The binder, an antibody Fv, covers a largely helical face of SoxS, the superoxide response transcriptional regulator from Enterobacterales. This surface has a patch of leucine and aromatic side chains, bordered by charged residues and by loops that include the end of the chain. All structures and binding outcomes here are computational estimates, and none has been tested by experiment.

Target sequence: MSHQEIINTLTAWIDEHIDQPMNIDVVAKKSGYSKWYLQRMFRTVKRQTLGEYIRQRRLLMAAEALRTTERPIFDIAMDYGYVSQQTFSRVFRREFDRTPTDYRQSA

Starting Fv: VH: QVQLVQSGAEVKKPGASVKVSCKASGYTFIFRAIHWVRQAPGQGLEWMGWIEIFRGKKNYTQMFQGRVTMTRDTSISTAYMEVSRLRSDDTAVYYCARQKTYGPKYIYMDVWGKGTTVTVSS VL: QSALTQPPSASGSPGQSVTISCTGTSSDVGNLNYASWYQQHPGKAPKLMIYEVSKRPSGVPDRFSGSKSGNTASLTVSGLQAEDEADYYCSSNYGKEGLVFGGGTKLTVL

Predicted starting complex, target first:
């Protein structure tokens, strides 16, 4: 199986389970590959680390939670590993060109 | 630097299909929708539709339903637009453009490709 | 016919101000609360000049300004310069998740 095929399978699995606890340790255990080998394949195929990939997908999940739930923004930020709502809002604005509050209200 | 690089010009016969590519760089591809806009010679801009990259959701203008397919490949940061059953009045420049902000309501296109000329002639 | 109507042409002399209108002709464009304006020079891709009625992207001079009243959006170009000679398109959300462009206005600098 090529590196491309392995990564396609792993990303499909990650996307199916993105609403659960997810980090490089979980993916390595599921796949049977070492963390180092996973990182190497991810950098080759995706030109980013596995951690960066998971973080991006979780930020998109946070955006979905903002639109589909009434959960406090603070709670959503904590669920995705941000130390404060302020830090979450800054990252969200940098990446999405709008604040979490603005995104939720206009959705 | 944010860029959208489109595939080269195409010459097609009526009844054929054309697939135009749009490779994104300089930003996180899955965080912004891609729009396709065409412009026939001497005419104005015509919006064709969008594709949301993360889930692959699509919305086409009614005129193109059934003839247009928009897809993407996130592994190579590339969006595609295909028009089937080409007619001479599909002769146009086809642009891809990035949506400025994330989300379905704010449709502003801040970065554009240079366009791909598609000529349909017998 | 487009759901957004623009005059086909406009003109002004260097240093003057010119206003281009964009009027909604259908309920599908609403009150133009999300109107935007694009500049296109011959042979070039469009460039976003105004978004969300009146906001300017980074790098667009403040002599370009946008406004609306009712179902009419306006682009005003003050201190007109030769390089402002181009086609200008307004756009708006159309229906729930779509978009429409106006027919375009050719701005001539005399």
């Amino acid at each position: 199986m090529s590196h491309q095929e392995i990564i396609n399978t792993l990303t499909a699995w990650i996307d199916e389970h993105i609403d659960q606890p997810m980090n490089i340790d979980v993916v390595a255990k599921k796949s049977g590959y070492s963390k180092w080998y996973l990182q190497r394949m991810f950098r080759t195929v995706k030109r980013q680390t596995l951690g960066e990939y998971i973080r991006q997908r979780r930020l998109l999940m946070a955006a979905e939670a903002l639109r589909t739930t009434e959960r406090p923004i603070f709670d959503i930020a904590m669920d995705y590993g941000y130390v404060s709502q302020q830090t979450f809002s800054r990252v969200f604005r940098r990446e999405f060109d709008r604040t979490p509050t603005d995104y939720r209200q206009s959705a | 630097q944010v860029q959208l690089v489109q595939s080269g010009a195409e010459v097609k016969k009526p009844g054929a299909s054309v697939k135009v590519s749009c490779k994104a760089s300089g930003y996180t591809f899955i965080f912004r929708a891609i729009h396709w806009v065409r412009q026939a010679p001497g005419q104005g801009l015509e919006w064709m539709g969008w594709i949301e990259i993360f889930r692959g959701k699509k919305n086409y203008t009614q005129m193109f339903q059934g003839r247009v397919t928009m897809t993407r490949d996130t592994s190579i940061s590339t969006a595609y637009m295909e028009v089937s059953r080409l007619r001479s009045d599909d002769t146009a420049v086809y642009y891809c453009a990035r949506q400025k902000t994330y989300g379905p309501k704010y449709i502003y296109m801040d970065v554009w490709g240079k366009g791909t000329t598609v000529t349909v002639s017998s | 016919q487009s759901a957004l109507t623009q005059p086909p042409s406009a003109s002004g002399s260097p240093g003057q101000s010119v206003t281009i209108s964009c009027t909604g002709t259908s309920s599908d464009v609403g009150n133009l609360n999300y109107a935007s304006w694009y500049q296109q020079h011959p042979g070039k891709a469009p460039k976003l000049m105004i978004y969300e009625v009146s906001k300017r992207p980074s790098g667009v001079p403040d002599r370009f300004s946008g406004s609306k009243s009712g179902n009419t959006a306006s682009l005003t170009v003050s201190g007109l310069q030769a390089e402002d000679e181009a086609d200008y398109y307004c756009s708006s959300n159309y229906g729930k998740e779509g978009l429409v462009f106006g027919g375009g206005t050719k701005l001539t600098v005399l």

HC and LC denote the binder's heavy and light chains, each numbered sequentially rather than by an antibody scheme. At the start, HC F31, F54 and Y102 gather around the target's L60, while HC R55 and K100 form salt bridges with the target's E64 and D97. Each candidate is built on, and compared with, the best design so far, called the template.

## Candidate 1: HC 102 and 104

The first candidate is HC Y102->M + HC P104->R, both in CDR-H3. The tyrosine rests against the target's L60, F96 and Y103, and its backbone hydrogen-bonds to target F96 and R98. The proline lies against target R67.

This pair is predicted to bind far more weakly, and the template stays. No reliable bound arrangement emerges, so there are no new contacts to inspect. Losing the aromatic ring could hurt, as could placing an arginine beside another positive charge, but the two effects cannot be separated.

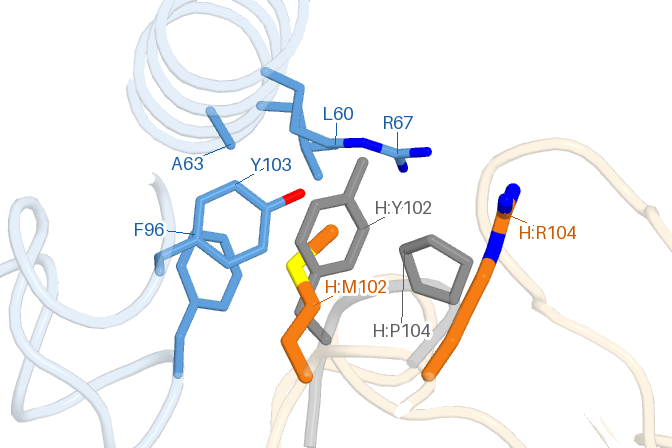
HC Y102->M + HC P104->R near target L60, R67, F96 and Y103, with old side chains in gray, new ones in orange and target residues in blue. These views use one predicted model apiece and draw its polar contacts as dashes; a bond that most other predictions lack is treated as absent in the text.

## Candidate 2: HC 33 and LC 97

Next comes HC A33->Y + LC E97->D, in CDR-H1 and CDR-L3. Neither original residue consistently reaches the target.

The combination is predicted to be beneficial and becomes the template. The new residues also stay clear of the target, so direct contacts do not explain the gain. They might support neighboring loops, but neither can be credited alone.

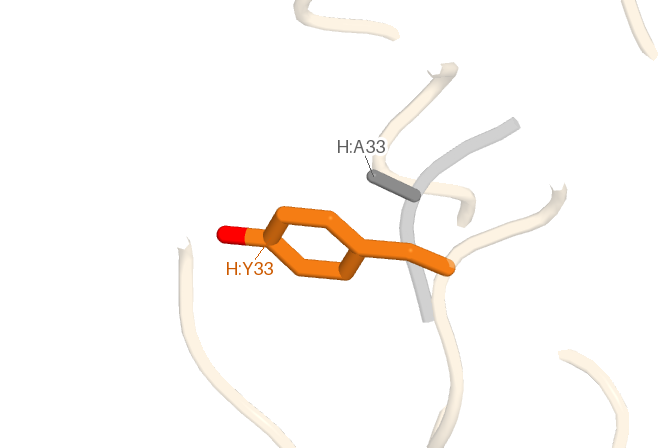
HC A33->Y, with no target residue near enough to be drawn.

## Candidate 3: HC 106

HC Y106->H alters a CDR-H3 tyrosine that, in the current template, leans on the target's R98 and S106 and hydrogen-bonds to R98.

The mutation is predicted to be neutral and is not kept. Histidine remains against target R98 and makes its hydrogen bond to target S106 instead. One polar ring seems to stand in for another, trading comparable interactions.

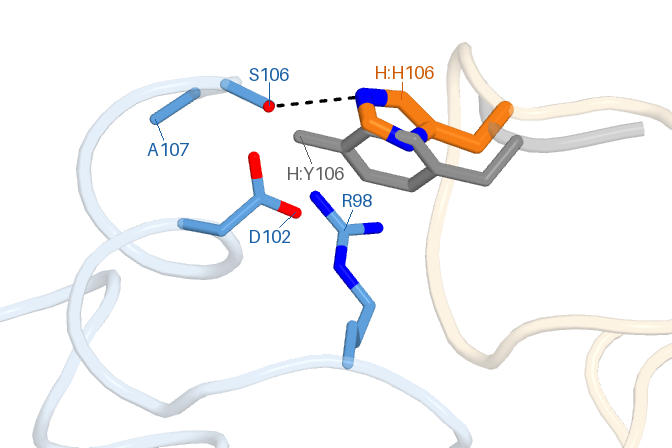
HC Y106->H beside target R98, D102, S106 and A107.

## Candidate 4: HC 102

HC Y102->D puts a short acidic side chain in place of the ring that meets the target's L60, F96 and Y103.

Predicted binding is much weaker, and the template is unchanged. The model cannot place this variant with confidence. Aspartate offers little nonpolar surface, and shielding its charge from water among these side chains would probably be costly.

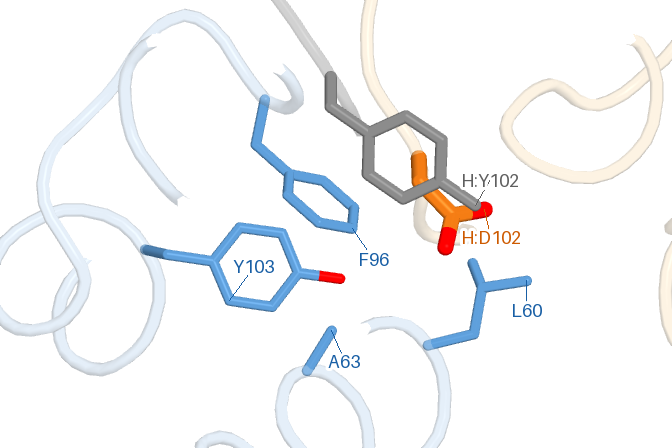
HC Y102->D among target L60, A63, F96 and Y103.

## Candidate 5: HC 54 and 102

HC F54->M + HC Y102->S replaces two aromatics. The CDR-H2 phenylalanine touches the target's R57 and L60, and the tyrosine covers L60, F96 and Y103.

The candidate is predicted to bind more weakly and is set aside. Serine keeps the backbone hydrogen bonds and contact with target F96, but no longer reaches L60 or Y103. Methionine only grazes target L60, R67 and Y103. HC T28 gains a hydrogen bond to target E95, but HC I30, P104 and Y106 lose contacts, and HC R55 approaches the similarly charged target R67. Backbone bonds apparently cannot make up for thinner coverage of the hydrophobic patch, though each mutation's share is unknown.

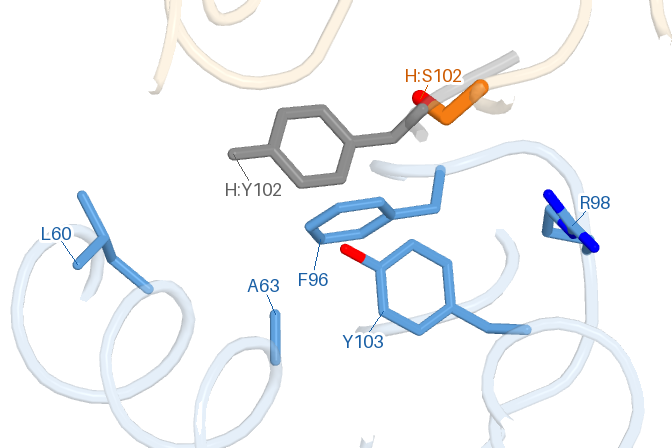
HC Y102->S with target L60, A63, F96, R98 and Y103.

## Candidate 6: HC 103

HC G103->Y adds a large ring to CDR-H3 where glycine just brushes the target's R98 and Y103.

It is predicted to be strongly deleterious, so glycine stays. No dependable complex is obtained. There may be no room for a ring here, or the loop may need backbone angles that glycine adopts more easily than other residues.

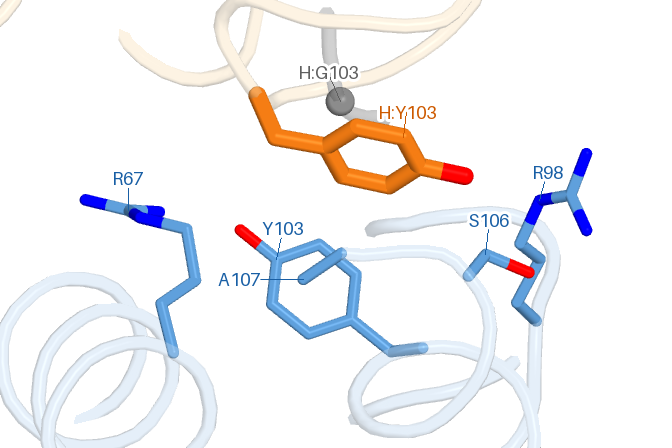
HC G103->Y near target R67, R98, Y103, S106 and A107.

## Candidate 7: HC 105

HC K105->G removes a CDR-H3 lysine whose only contact is a glancing one with the target's S106.

This candidate is predicted to bind more tightly and takes over as the template. Glycine makes no lasting contact with the target, so the cause is not evident at the interface. Added backbone freedom might help the loop settle, or removing a positive charge might suit this arginine-rich surface.

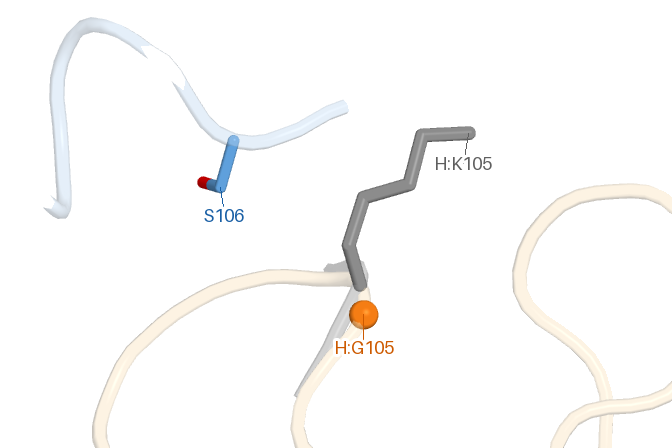
HC K105->G beside target S106.

## Candidate 8: HC 28 and 101

In HC T28->V + HC T101->P, the CDR-H1 threonine sits against the target's Q56. The CDR-H3 threonine hydrogen-bonds to target D97 and touches R98.

Predicted binding is essentially unchanged, and neither mutation is carried forward. Valine, similar in shape to threonine, keeps the contact with target Q56. Proline loses the hydrogen bond and only skims target F96, D97 and R98, but HC R32 gains a salt bridge with D97, which may compensate.

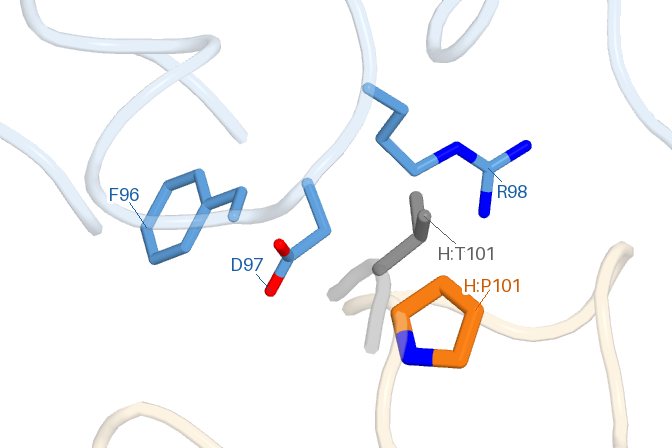
HC T101->P next to target F96, D97 and R98.

## Candidate 9: HC 106

HC Y106->R replaces a tyrosine that now lies along the target's R98 and S106 and hydrogen-bonds to its D102.

The mutation is predicted to be beneficial, giving a new template. Arginine forms a salt bridge with target D102 and hydrogen-bonds to S106 and the backbone of A107, while resting against R98 and A107. HC I30 also gains contact with target R57. Arginine's reach, charge and multiple hydrogen-bond donors seem to suit the polar end of the target chain, outweighing any repulsion from target R98. Tyrosine and histidine offered hydrogen bonding but made no salt bridge.

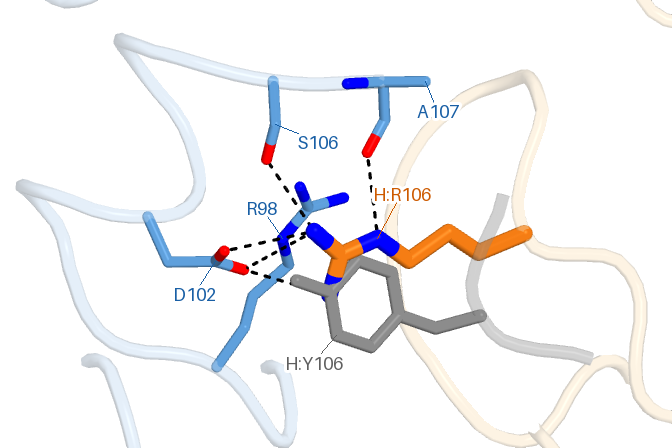
HC Y106->R with target R98, D102, S106 and A107.

## Candidate 10: HC 55 and 101

HC R55->N + HC T101->A changes the arginine that pairs with the target's E64 and the threonine that hydrogen-bonds to its D97 and touches R98.

Much weaker binding is predicted, and both mutations are dropped. The binder's placement becomes uncertain. Asparagine cannot form the salt bridge, and alanine lacks the hydroxyl. Since candidate 8 tolerated losing the threonine, suspicion falls on HC R55, although this pair does not isolate it.

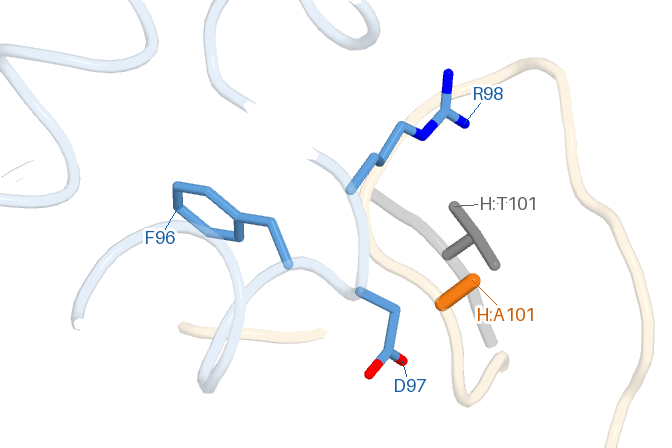
HC T101->A near target F96, D97 and R98.

## Candidate 11: HC 106 and LC 98

The mutations are HC R106->F + LC G98->D. The arginine engages the target's R98, D102, S106 and A107, while the CDR-L3 glycine has no persistent target contact.

Together they are predicted to be deleterious, leaving the template in place. Phenylalanine touches target R98 and S106 but supplies neither salt bridge nor hydrogen bonds. The backbone bond from HC Y102 to target R98 also disappears, as do contacts of HC I30 and F54 with target R57 and M61, respectively. The lost polar interactions are a likely cause, though the aspartate, which stays off the target, could contribute indirectly.

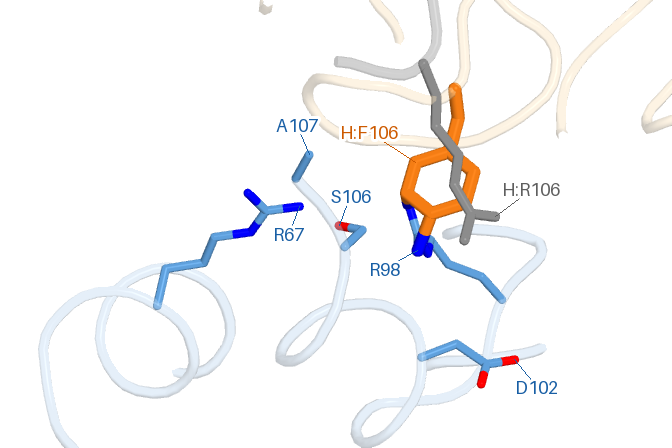
HC R106->F with target R67, R98, D102, S106 and A107.

## Candidate 12: HC 54

HC F54->N exchanges the ring spanning the target's R57, L60 and M61 for a small amide.

The variant is predicted to bind more weakly, so phenylalanine remains. Asparagine hydrogen-bonds to target R57 and still touches L60, but leaves M61. HC I30 loses target R57, and HC T101 loses D97 and R98. A new hydrogen bond seems a poor exchange for broad nonpolar contact, consistent with methionine's loose fit in candidate 5.

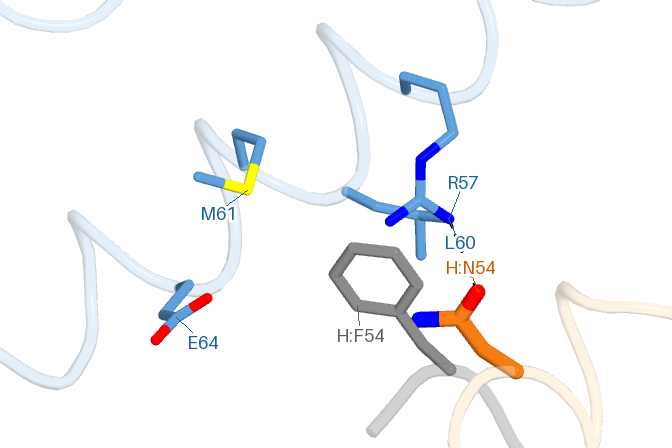
HC F54->N facing target R57, L60, M61 and E64.

## Candidate 13: HC 31 and 102

HC F31->K + HC Y102->M alters both rings that meet the target's L60 and F96. The CDR-H1 phenylalanine also touches target Q56, L59 and E95, and the tyrosine reaches target Y103.

The pair is predicted to be highly deleterious and is discarded. No trustworthy binding geometry results. Lysine would bring charge into a largely nonpolar site, and methionine lacks tyrosine's flat face, so either or both could be responsible.

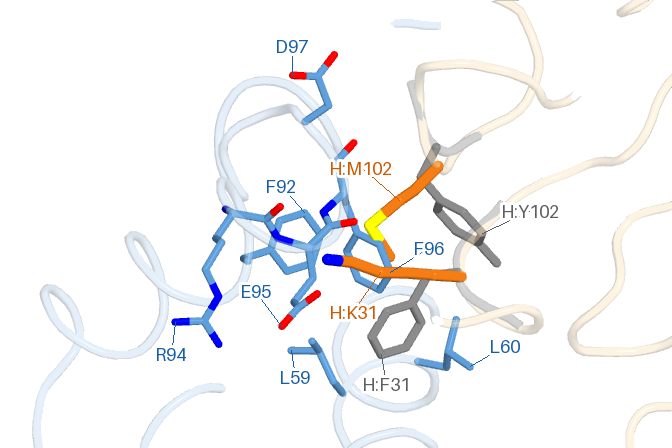
HC F31->K + HC Y102->M laid onto the earlier design's pose, near target L59, L60, F92, E95 and F96.

## Candidate 14: HC 30

HC I30->V shortens a CDR-H1 side chain that contacts the target's R57 and L60.

The predicted effect is neutral, and the template keeps isoleucine. Valine holds on to target L60 and touches Q56 instead of R57. HC F54 gains contact with target E64, while HC R55 comes near the positive target R57. Either branched hydrophobic residue appears adequate here.

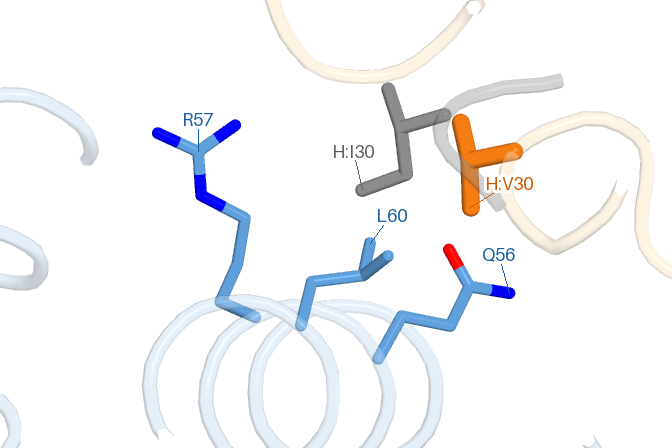
HC I30->V beside target Q56, R57 and L60.

## Candidate 15: HC 102

HC Y102->V substitutes a compact nonpolar side chain for the ring against the target's L60, F96 and Y103.

It is predicted to bind far more weakly and is not adopted. The model finds no convincing docked arrangement. Hydrophobicity alone seems insufficient: every replacement tried here lacks the large ring, and every candidate carrying one fares worse. Why only the serine variant retains a defined placement is unclear.

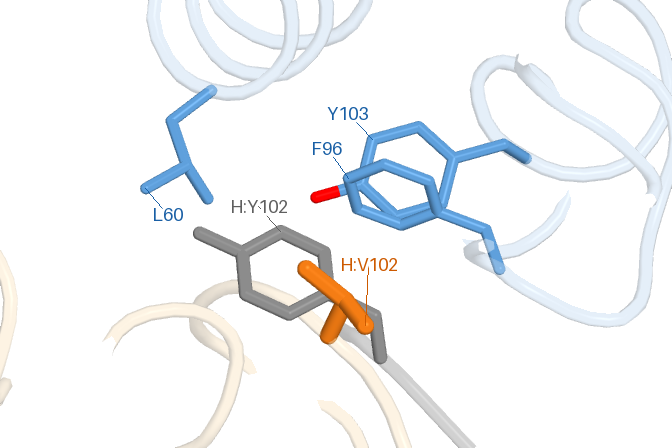
HC Y102->V with target L60, F96 and Y103.

## The resulting design

The best design is candidate 9, which carries HC A33->Y + HC K105->G + HC Y106->R + LC E97->D and is predicted to bind far more tightly than the starting Fv, with a confidently modelled interface.

Final Fv: VH: QVQLVQSGAEVKKPGASVKVSCKASGYTFIFRYIHWVRQAPGQGLEWMGWIEIFRGKKNYTQMFQGRVTMTRDTSISTAYMEVSRLRSDDTAVYYCARQKTYGPGRIYMDVWGKGTTVTVSS VL: QSALTQPPSASGSPGQSVTISCTGTSSDVGNLNYASWYQQHPGKAPKLMIYEVSKRPSGVPDRFSGSKSGNTASLTVSGLQAEDEADYYCSSNYGKDGLVFGGGTKLTVL

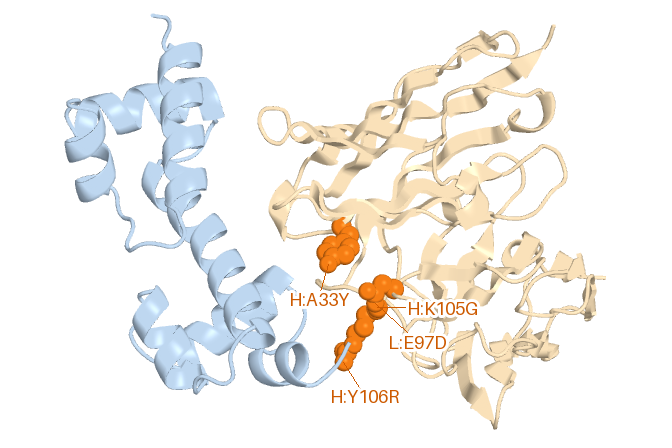
The final complex, with the target in pale blue, the binder in pale orange and side chains that differ from the start as orange spheres.

The predictions favor aromatic coverage of the target's patch around L60 and F96: tyrosine at HC 102, with its backbone bonds to target F96 and R98, and phenylalanine at HC 54 and probably HC 31, which was never changed alone. Around the patch, they favor positive residues facing target acids. The evidence is clearest for HC R106 with D102, suggestive for HC R55 with E64, and untested for HC K100 with D97.

Glycine is preferred over tyrosine at HC 103 and over lysine at HC 105. HC Y33 and LC D97 are favored as a pair, without touching the target, while HC 30 and, jointly, HC 28 and 101 tolerate the changes tried. The modelled outcomes argue against small or charged replacements for the central rings, bulk at HC 103, and giving up the salt bridges at the rim.